Nanobody substitutions against a Sphingomonadales DUF3168 domain-containing protein

Target, the DUF3168 domain-containing protein: MTSMDAHFGRPNLLRNKDIRRRGADPLPLLLAQLLLRAGRPTVIDRTTSRPWASALFEGQRHTIWLRFSGAEAQKQKDRLLAGLDDAEWTLPGHFVADIAVDGEGVADEDVWVRLSALTIRDW

Starting nanobody, numbered sequentially rather than by an antibody scheme: QVQLVESGGGLVQAGGSLRLSCAASGSTFNPIAEGWYRQAPGKQRELVATILSSGATDYADSVKGRFTISRDNAKNTVYLQMNSLKPEDTAVYYCRHIGKISGTQRPYWGQGTQVTVSS

The two are predicted to dock like this:
């Protein structure tokens, strides 16, 4: 966010590798693929993402709320979740290390699911 | 037709050691990451250890310092050395390989091997 760090009096130095690591966020493509699996009129209600870092890995843990509506809601939830562990994802520069349901329920006649997905840079 | 075969599980007393192996059977493709996951009864499957194609490794906090992941690229085999085992480590352990072809990741799972740590 901050483009200058006047507090320290140092110039902002960016290494070439750090610039390259500021590439595309994997979340939009992941969400698009989740929606394709689920089918219309399923929507994404909310997402949050937290940095997930180790000594050598860079990644994010995403929490994704999906909402399924209408007569096919339960079937669409089942279709989304079927084979989720084996799903193929197309995410340039990243891979999905895991993805799983961490909450589900019914609200106002809609079916909802909360997913937890870990994306990690693959370079 | 890729199959991952885990071996090395079993029953061991607390404080003991086991070494899990995960060998690819048939053709393999260029993996970008391999890992070990575990699932205890009634619990969600959790990531235990990861190794990237670069050789970089990472571990869940609960196993750091006790478990070591390694890979023999010539044999397409991934290992998990588990030391100082605790009853809490009891679970089915799954090997996972992830590779990419044309930007699309293809994950593979093993069938699992039981590890039981008695007190």
């Amino acid at each position: 966010m901050t483009s200058m760090d006047a507090h320290f009096g140092r110039p902002n130095l960016l290494r070439n590798k750090d610039i390259r690591r500021r590439g595309a966020d994997p979340l939009p493509l992941l969400l698009a693929q989740l929606l394709l699996r689920a089918g219309r009129p399923t929507v994404i209600d909310r997402t949050t993402s937290r940095p997930w870092a180790s000594a050598l890995f860079e990644g994010q843990r995403h929490t994704i709320w999906l909402r399924f509506s209408g007569a096919e809601a339960q079937k669409q939830k089942d279709r989304l979740l079927a084979g989720l562990d084996d799903a193929e994802w197309t995410l340039p520069g990243h891979f999905v290390a895991d993805i799983a349901v961490d909450g589900e329920g019914v609200a106002d006649e809609d079916v909802w699911v909360r997913l937890s997905a870990l994306t990690i840079r693959d370079w | 037709q890729v199959q991952l075969v885990e071996s090395g599980g079993g029953l061991v007393q607390a404080g003991g050691s086991l070494r899990l192996s995960c060998a690819a059977s048939g053709s393999t493709f260029n993996p970008i990451a391999e890992g070990w996951y575990r699932q205890a009864p009634g619990k969600q499957r959790e990531l235990v250890a990861t190794i990237l194609s670069s050789g970089a490794t990472d571990y869940a906090d609960s196993v750091k310092g006790r478990f070591t992941i390694s890979r023999d690229n010539a044999k397409n085999t991934v290992y998990l050395q588990m030391n100082s085992l605790k009853p809490e480590d009891t679970a089915v352990y799954y090997c996972r390989h992830i590779g990419k072809i044309s930007g699309t990741q293809r994950p593979y799972w093993g069938q699992g091997t039981q590890v039981t740590v008695s007190s």

All structures and changes in binding described here were predicted by a computational model, not measured.

1. R96Q replaced a CDR3 arginine that hydrogen-bonded to the backbone of target D85. The substitution was expected to help, and the variant became the current lead. Q96 bonded to the backbone of target A97 instead, while binder R45 gained a salt bridge to target D98 and binder Q44 lost its bond to V101. The gain may have come from this wider adjustment rather than from glutamine itself.

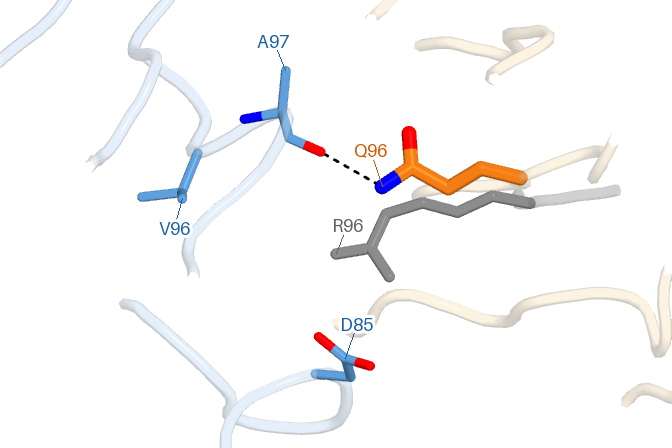
R96Q beside target D85, V96 and A97, with the old side chain gray, the new one orange and target residues blue. The close-ups each come from a single predicted structure, whose polar contacts are dashed; some don't hold up in repeat predictions, and the text doesn't count them.

2. P107Y changed a CDR3 proline that rested against target D86. By the model, this variant was less likely to bind. Y107 reached target E88, W89 and the V96 backbone, but the pose shifted and the framework lost contacts with target W52 and D98. The large ring probably fitted only by displacing the nanobody.

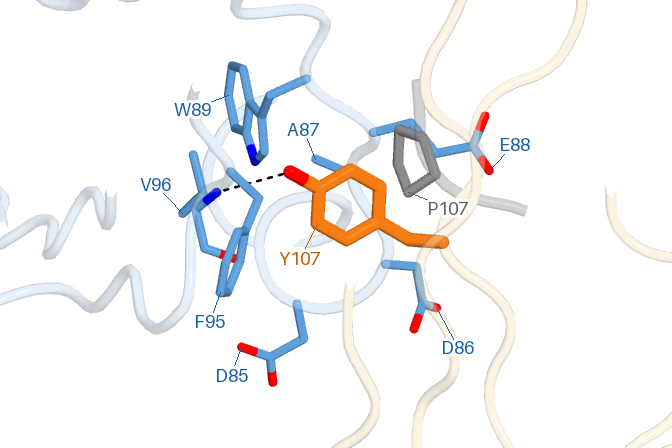
P107Y with target D86, E88, W89 and V96.

3. D58F removed a CDR2 aspartate that hydrogen-bonded to target S54 and lay against F57. It was expected to hurt badly, and the model could not place the nanobody reliably. A rigid aromatic ring may have been too bulky here.

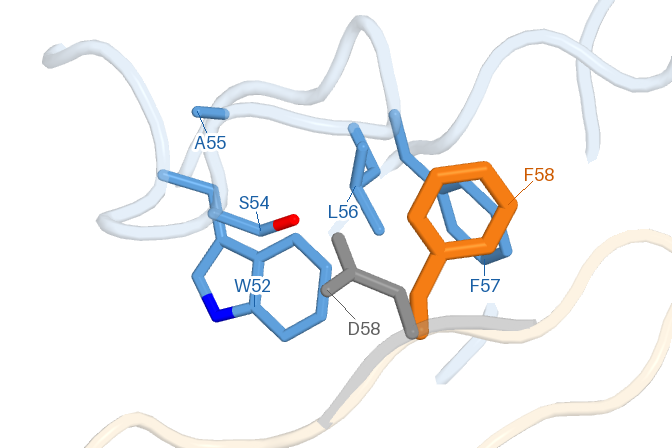
D58F overlaid on the earlier pose, near target W52, S54 and F57.

4. I98F/K100R altered two CDR3 residues: I98 touched target F95, and K100 bonded to the H94 backbone and formed a salt bridge with D122. The variant was far less likely to bind, by the model, and its placement was uncertain. Arginine preserves lysine's charge, so crowding of target F95 by the new ring seemed the likelier cause, though neither substitution was tested alone.

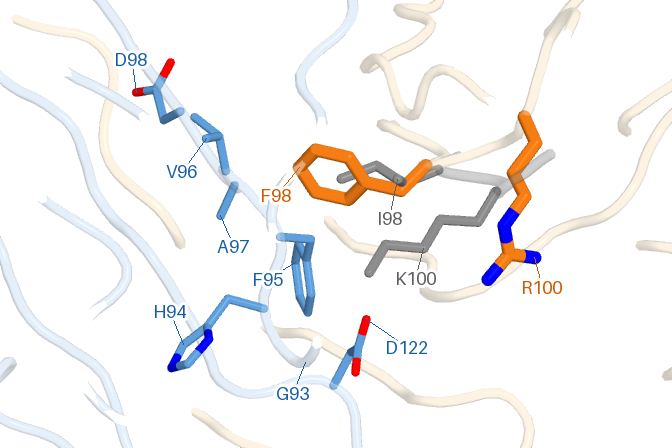
I98F/K100R overlaid on the earlier pose, with target H94, F95 and D122.

5. In T57S/Q96Y/R106E, binder T57 had only grazed target L56 and F57, Q96 had bonded to the A97 backbone, and R106 had paired with E88. Together the substitutions were expected to hurt severely, leaving no dependable pose. Turning a salt bridge into a meeting of like charges was a plausible cause, as was the bulk of Y96.

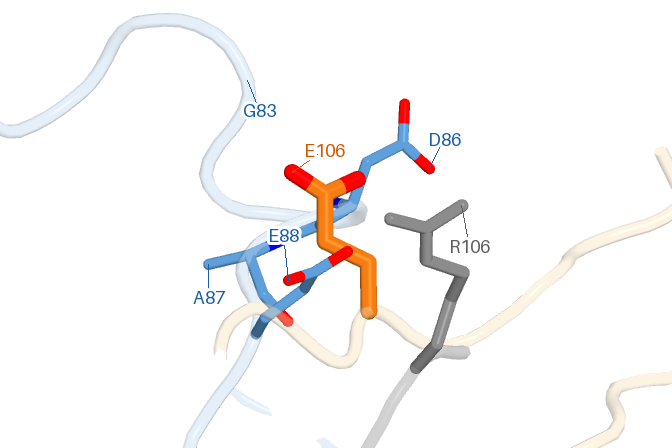
R106E overlaid on the earlier pose, near target D86, A87 and E88.

6. I32L/P107S changed a CDR1 residue touching target F95 and the proline against target D86. The model rated this variant more likely to bind, and it became the current lead. L32 kept F95 and also reached D122, while S107 only brushed D85. Binder L47 moved from target W52 to D98, I98 picked up A97, L52 left F95, and Q96 lost its hydrogen bond. Leucine's reach or a more flexible CDR3 could have been responsible.

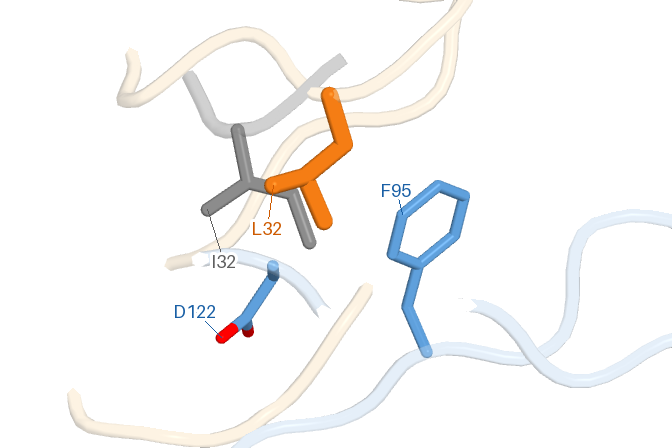
I32L with target F95 and D122.

7. I98L swapped isomers at a CDR3 position contacting target F95 and A97. It was expected to make little difference and was not kept. L98 held F95 but lost A97, and binder K100 settled against target D122. Either aliphatic shape seemed to suit the F95 ring.

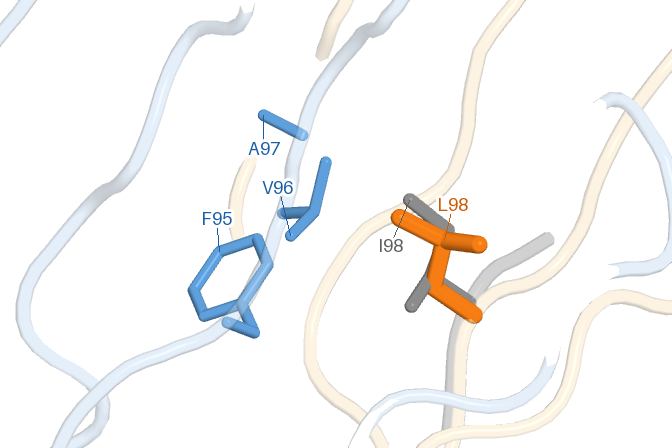
I98L with target F95, V96 and A97.

8. D58I/K100R replaced the aspartate, by then hydrogen-bonded to target W52, and the lysine that engaged target H94 and D122. The pair was expected to help and gave the new current lead. I58 packed against target F57 and L118, while R100 reproduced the lysine's bonds. A compact nonpolar side chain plausibly suited that hydrophobic patch where phenylalanine had not, although arginine may have contributed. Its acceptance here also cast more suspicion on I98F in variant 4.

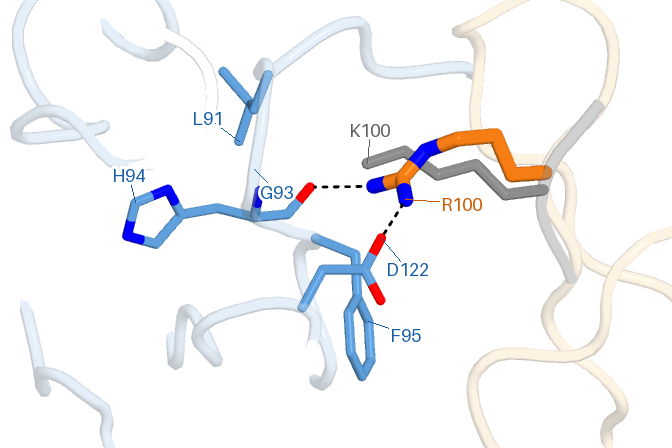
K100R with target H94, F95 and D122.

9. A56Y/Q105W enlarged a CDR2 alanine touching target L56 and F57, and a CDR3 glutamine that lay against W89, F95 and V96. Q105 also bonded main chain to main chain with target W89 and hydrogen-bonded to the V96 backbone. Binding became much less likely, by the model, and no credible complex emerged. Either ring could have overfilled a close-fitting site.

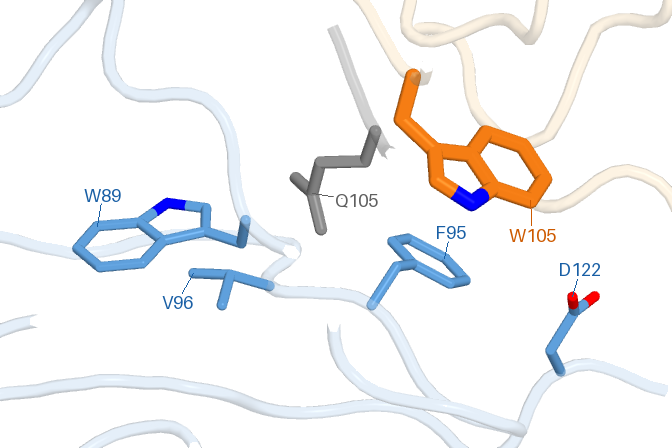
Q105W overlaid on the earlier pose, among target W89, F95 and V96.

10. I58D/T104I restored aspartate where isoleucine met target F57 and L118, and replaced a CDR3 threonine that touched target E88 and hydrogen-bonded to T90. This was expected to hurt. D58 lay against W52, S54 and F57 without reaching L118, and I104 kept E88 but lost the T90 bond. Binder Y37 and W109 also lost hydrogen bonds, to target D98 and D86. Returning a charge to the hydrophobic patch was a likely cost, but was not isolated.

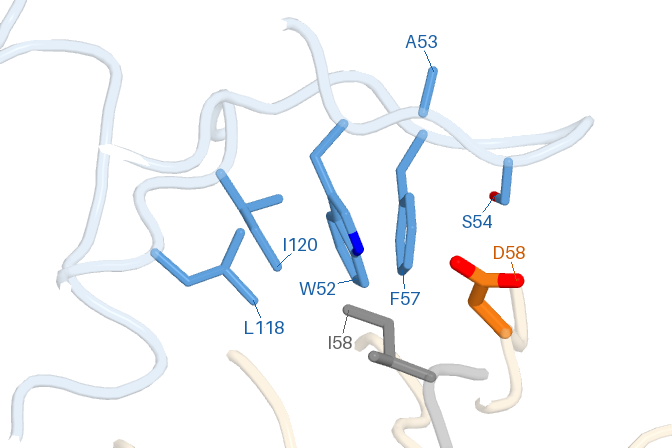
I58D with target W52, S54, F57 and L118.

11. A56G/Q96R/T104I trimmed the alanine against target L56 and F57, replaced a glutamine that no longer had a steady partner, and again changed the threonine at target E88 and T90. By the model, the variant was more likely to bind, so it became the current lead. G56 only skimmed L56, I104 touched E88, and R96 bonded to the backbones of D85 and A97. Those bonds may explain the gain, and arginine's return suggested that position 96 depended on its surroundings. The presence of T104I here pointed toward I58D as the liability in variant 10.

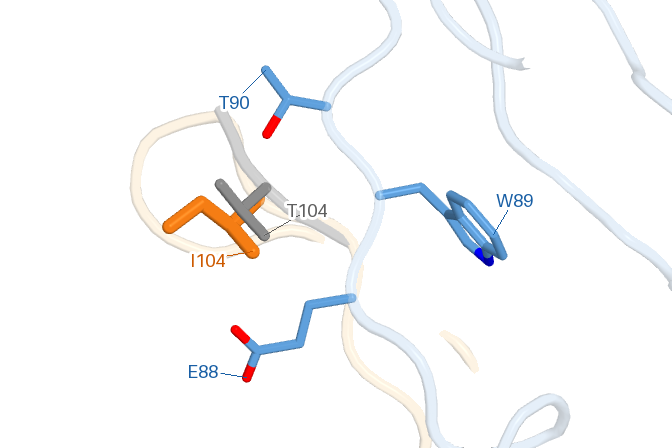
T104I with target E88, W89 and T90.

12. F29I/S53R/S102D changed one residue in each CDR, none in steady contact with the target. The model found it about as likely to bind as the current lead, which stayed. R53 formed a salt bridge with target D122, I29 and D102 found no partners, and binder L52 lost target I120. The new bridge may have added little because binder R100 already paired with D122.

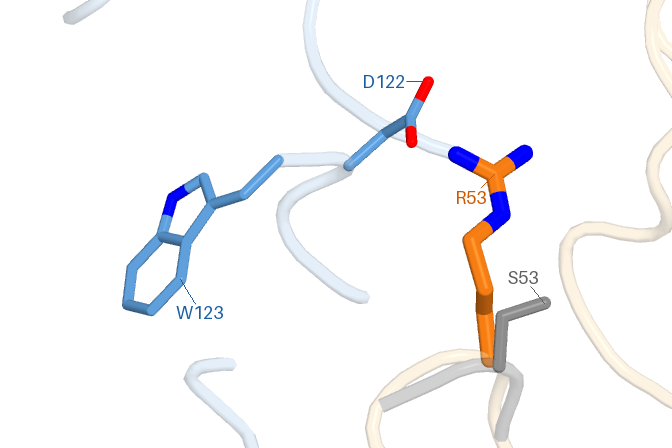
S53R with target D122 and W123.

13. G103L/Q105K replaced a CDR3 glycine lightly touching target W89 and T90, and the glutamine held by W89, F95 and V96. The combination was expected to hurt greatly. L103 made no lasting contact, and K105 kept F95 but left W89 and V96 for the H94 backbone and D122. Binder R100 lost its own bond to H94. Lysine apparently gave up the glutamine's anchoring to compete for an occupied site, though losing glycine may also have strained the loop.

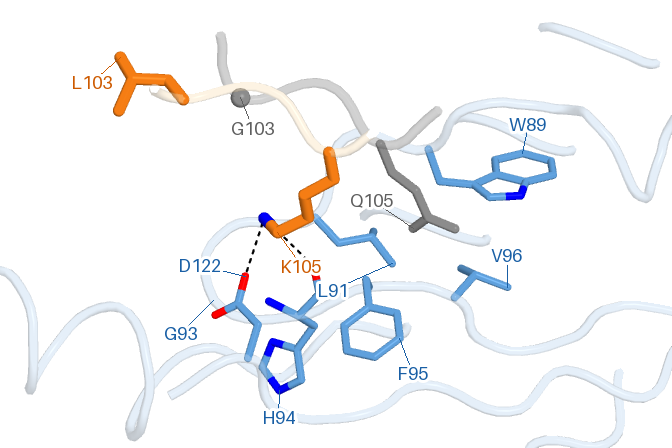
G103L/Q105K with target W89, H94, F95, V96 and D122.

14. S53R/S102D revisited the two serines that lacked steady target contacts, this time keeping binder F29. It was expected neither to help nor to hurt and was set aside. R53 again bridged to target D122, and D102 remained unpaired. The match with variant 12 implied that F29I mattered little.

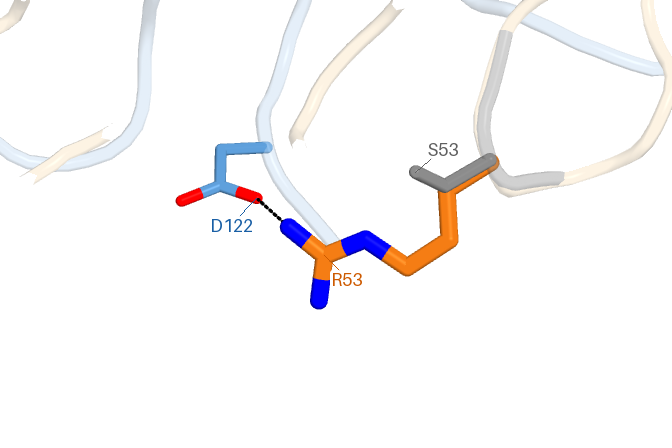
S53R with target D122.

15. S54N/G55L altered CDR2 where S54 bonded to the backbone of target L56 and G55 just brushed that residue. The modelled likelihood of binding was essentially unchanged, and the current lead stood. N54 kept the bond and added packing against L56, while L55 remained marginal. This turn probably lay too near the interface edge for extra bulk to count.

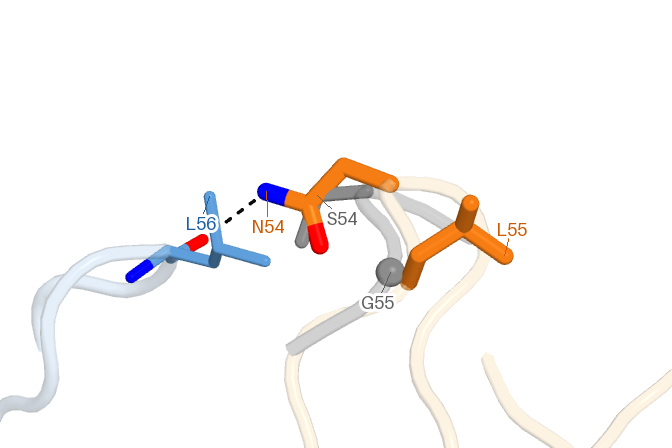
S54N/G55L with target L56.

16. Q105V/R106K changed the glutamine at target W89, F95 and V96 and the arginine that lay along E88 in a salt bridge. The model judged the variant less likely to bind. V105 retained only F95, K106 kept the bridge without the packing, and binder I58 lost target F57. Valine's short, nonpolar side chain probably could not replace glutamine's reach and hydrogen bonding, though lysine may have shared the cost.

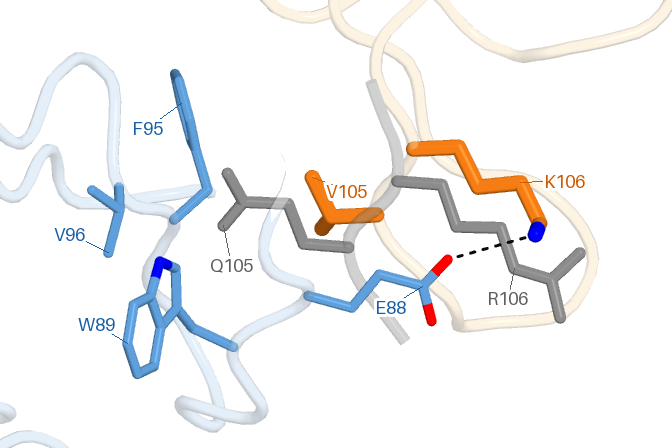
Q105V/R106K with target E88, W89, F95 and V96.

17. L52R/G55D/Q105M replaced a CDR2 leucine against target F57 and I120, the glycine near L56, and the glutamine bonded to W89 and V96. It was expected to hurt heavily, and the model settled on no reliable arrangement. Charge at the hydrophobic patch and the loss of the glutamine amide were both plausible causes.

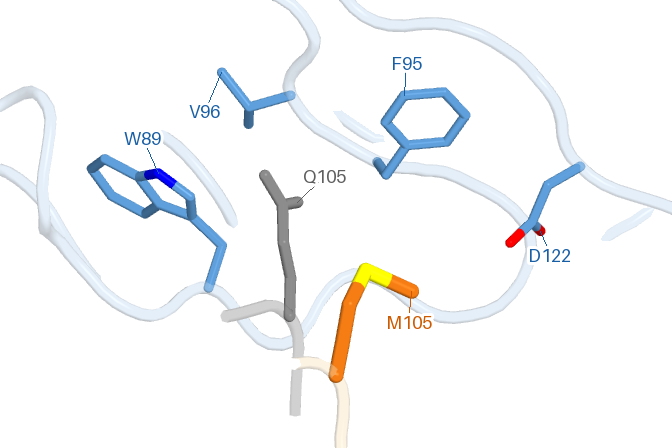
Q105M overlaid on the earlier pose, among target W89, F95 and V96.

18. R106G/S107P removed the arginine paired with target E88 and restored proline where serine grazed target D85. By the model, this variant was far less likely to bind, with no trustworthy pose. Because earlier leads had accommodated P107, losing the arginine seemed the larger problem.

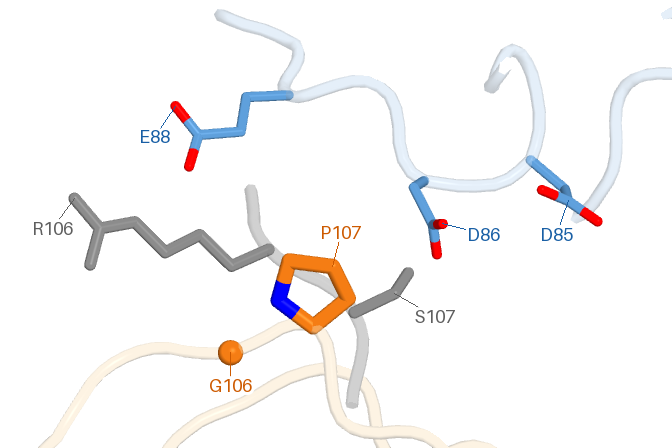
R106G/S107P overlaid on the earlier pose, near target D85, D86 and E88.

The best design was variant 11, which differed from the start by I32L/A56G/D58I/K100R/T104I/P107S. By the model, it was far more likely to bind than the starting nanobody, and its interface was predicted with confidence.

Final nanobody: QVQLVESGGGLVQAGGSLRLSCAASGSTFNPLAEGWYRQAPGKQRELVATILSSGGTIYADSVKGRFTISRDNAKNTVYLQMNSLKPEDTAVYYCRHIGRISGIQRSYWGQGTQVTVSS

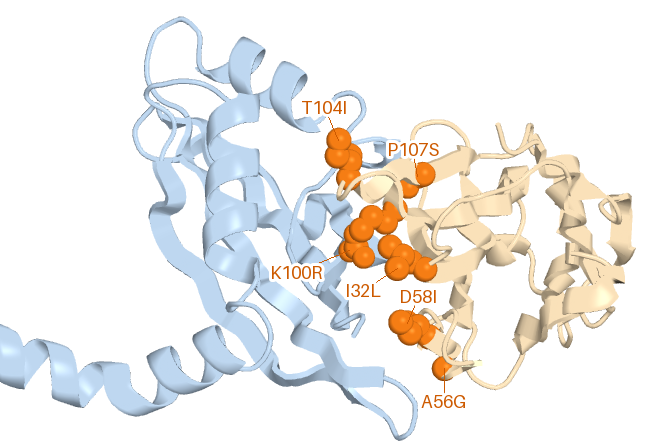
The final complex, with the target pale blue, the binder pale orange and side chains that differ from the start as orange spheres.

The predictions favored an interface centered on target W89 and the strand around F95. Binder Q105 tied these together, and every variant replacing it fared worse, although each carried other substitutions. Target F95 suited small or aliphatic neighbors at binder 32, 33 and 98, and the patch around target F57 suited L52 and I58. Positive side chains were favored at binder 45, 100 and 106, facing target D85, D122 and E88. Binder Y37, Q44, S54, R96 and W109 supplied further hydrogen bonds, though the preference at 96 varied with context.

The predictions argued against aromatic rings at binder 58 and 107 and, less certainly, at 56, 96, 98 and 105. They also disfavored variants that put charge on the F57 patch or removed it from position 106. The substitutions tried at binder 29, 53, 54 and 102, and leucine at 55, offered no predicted gain, even when they added a salt bridge.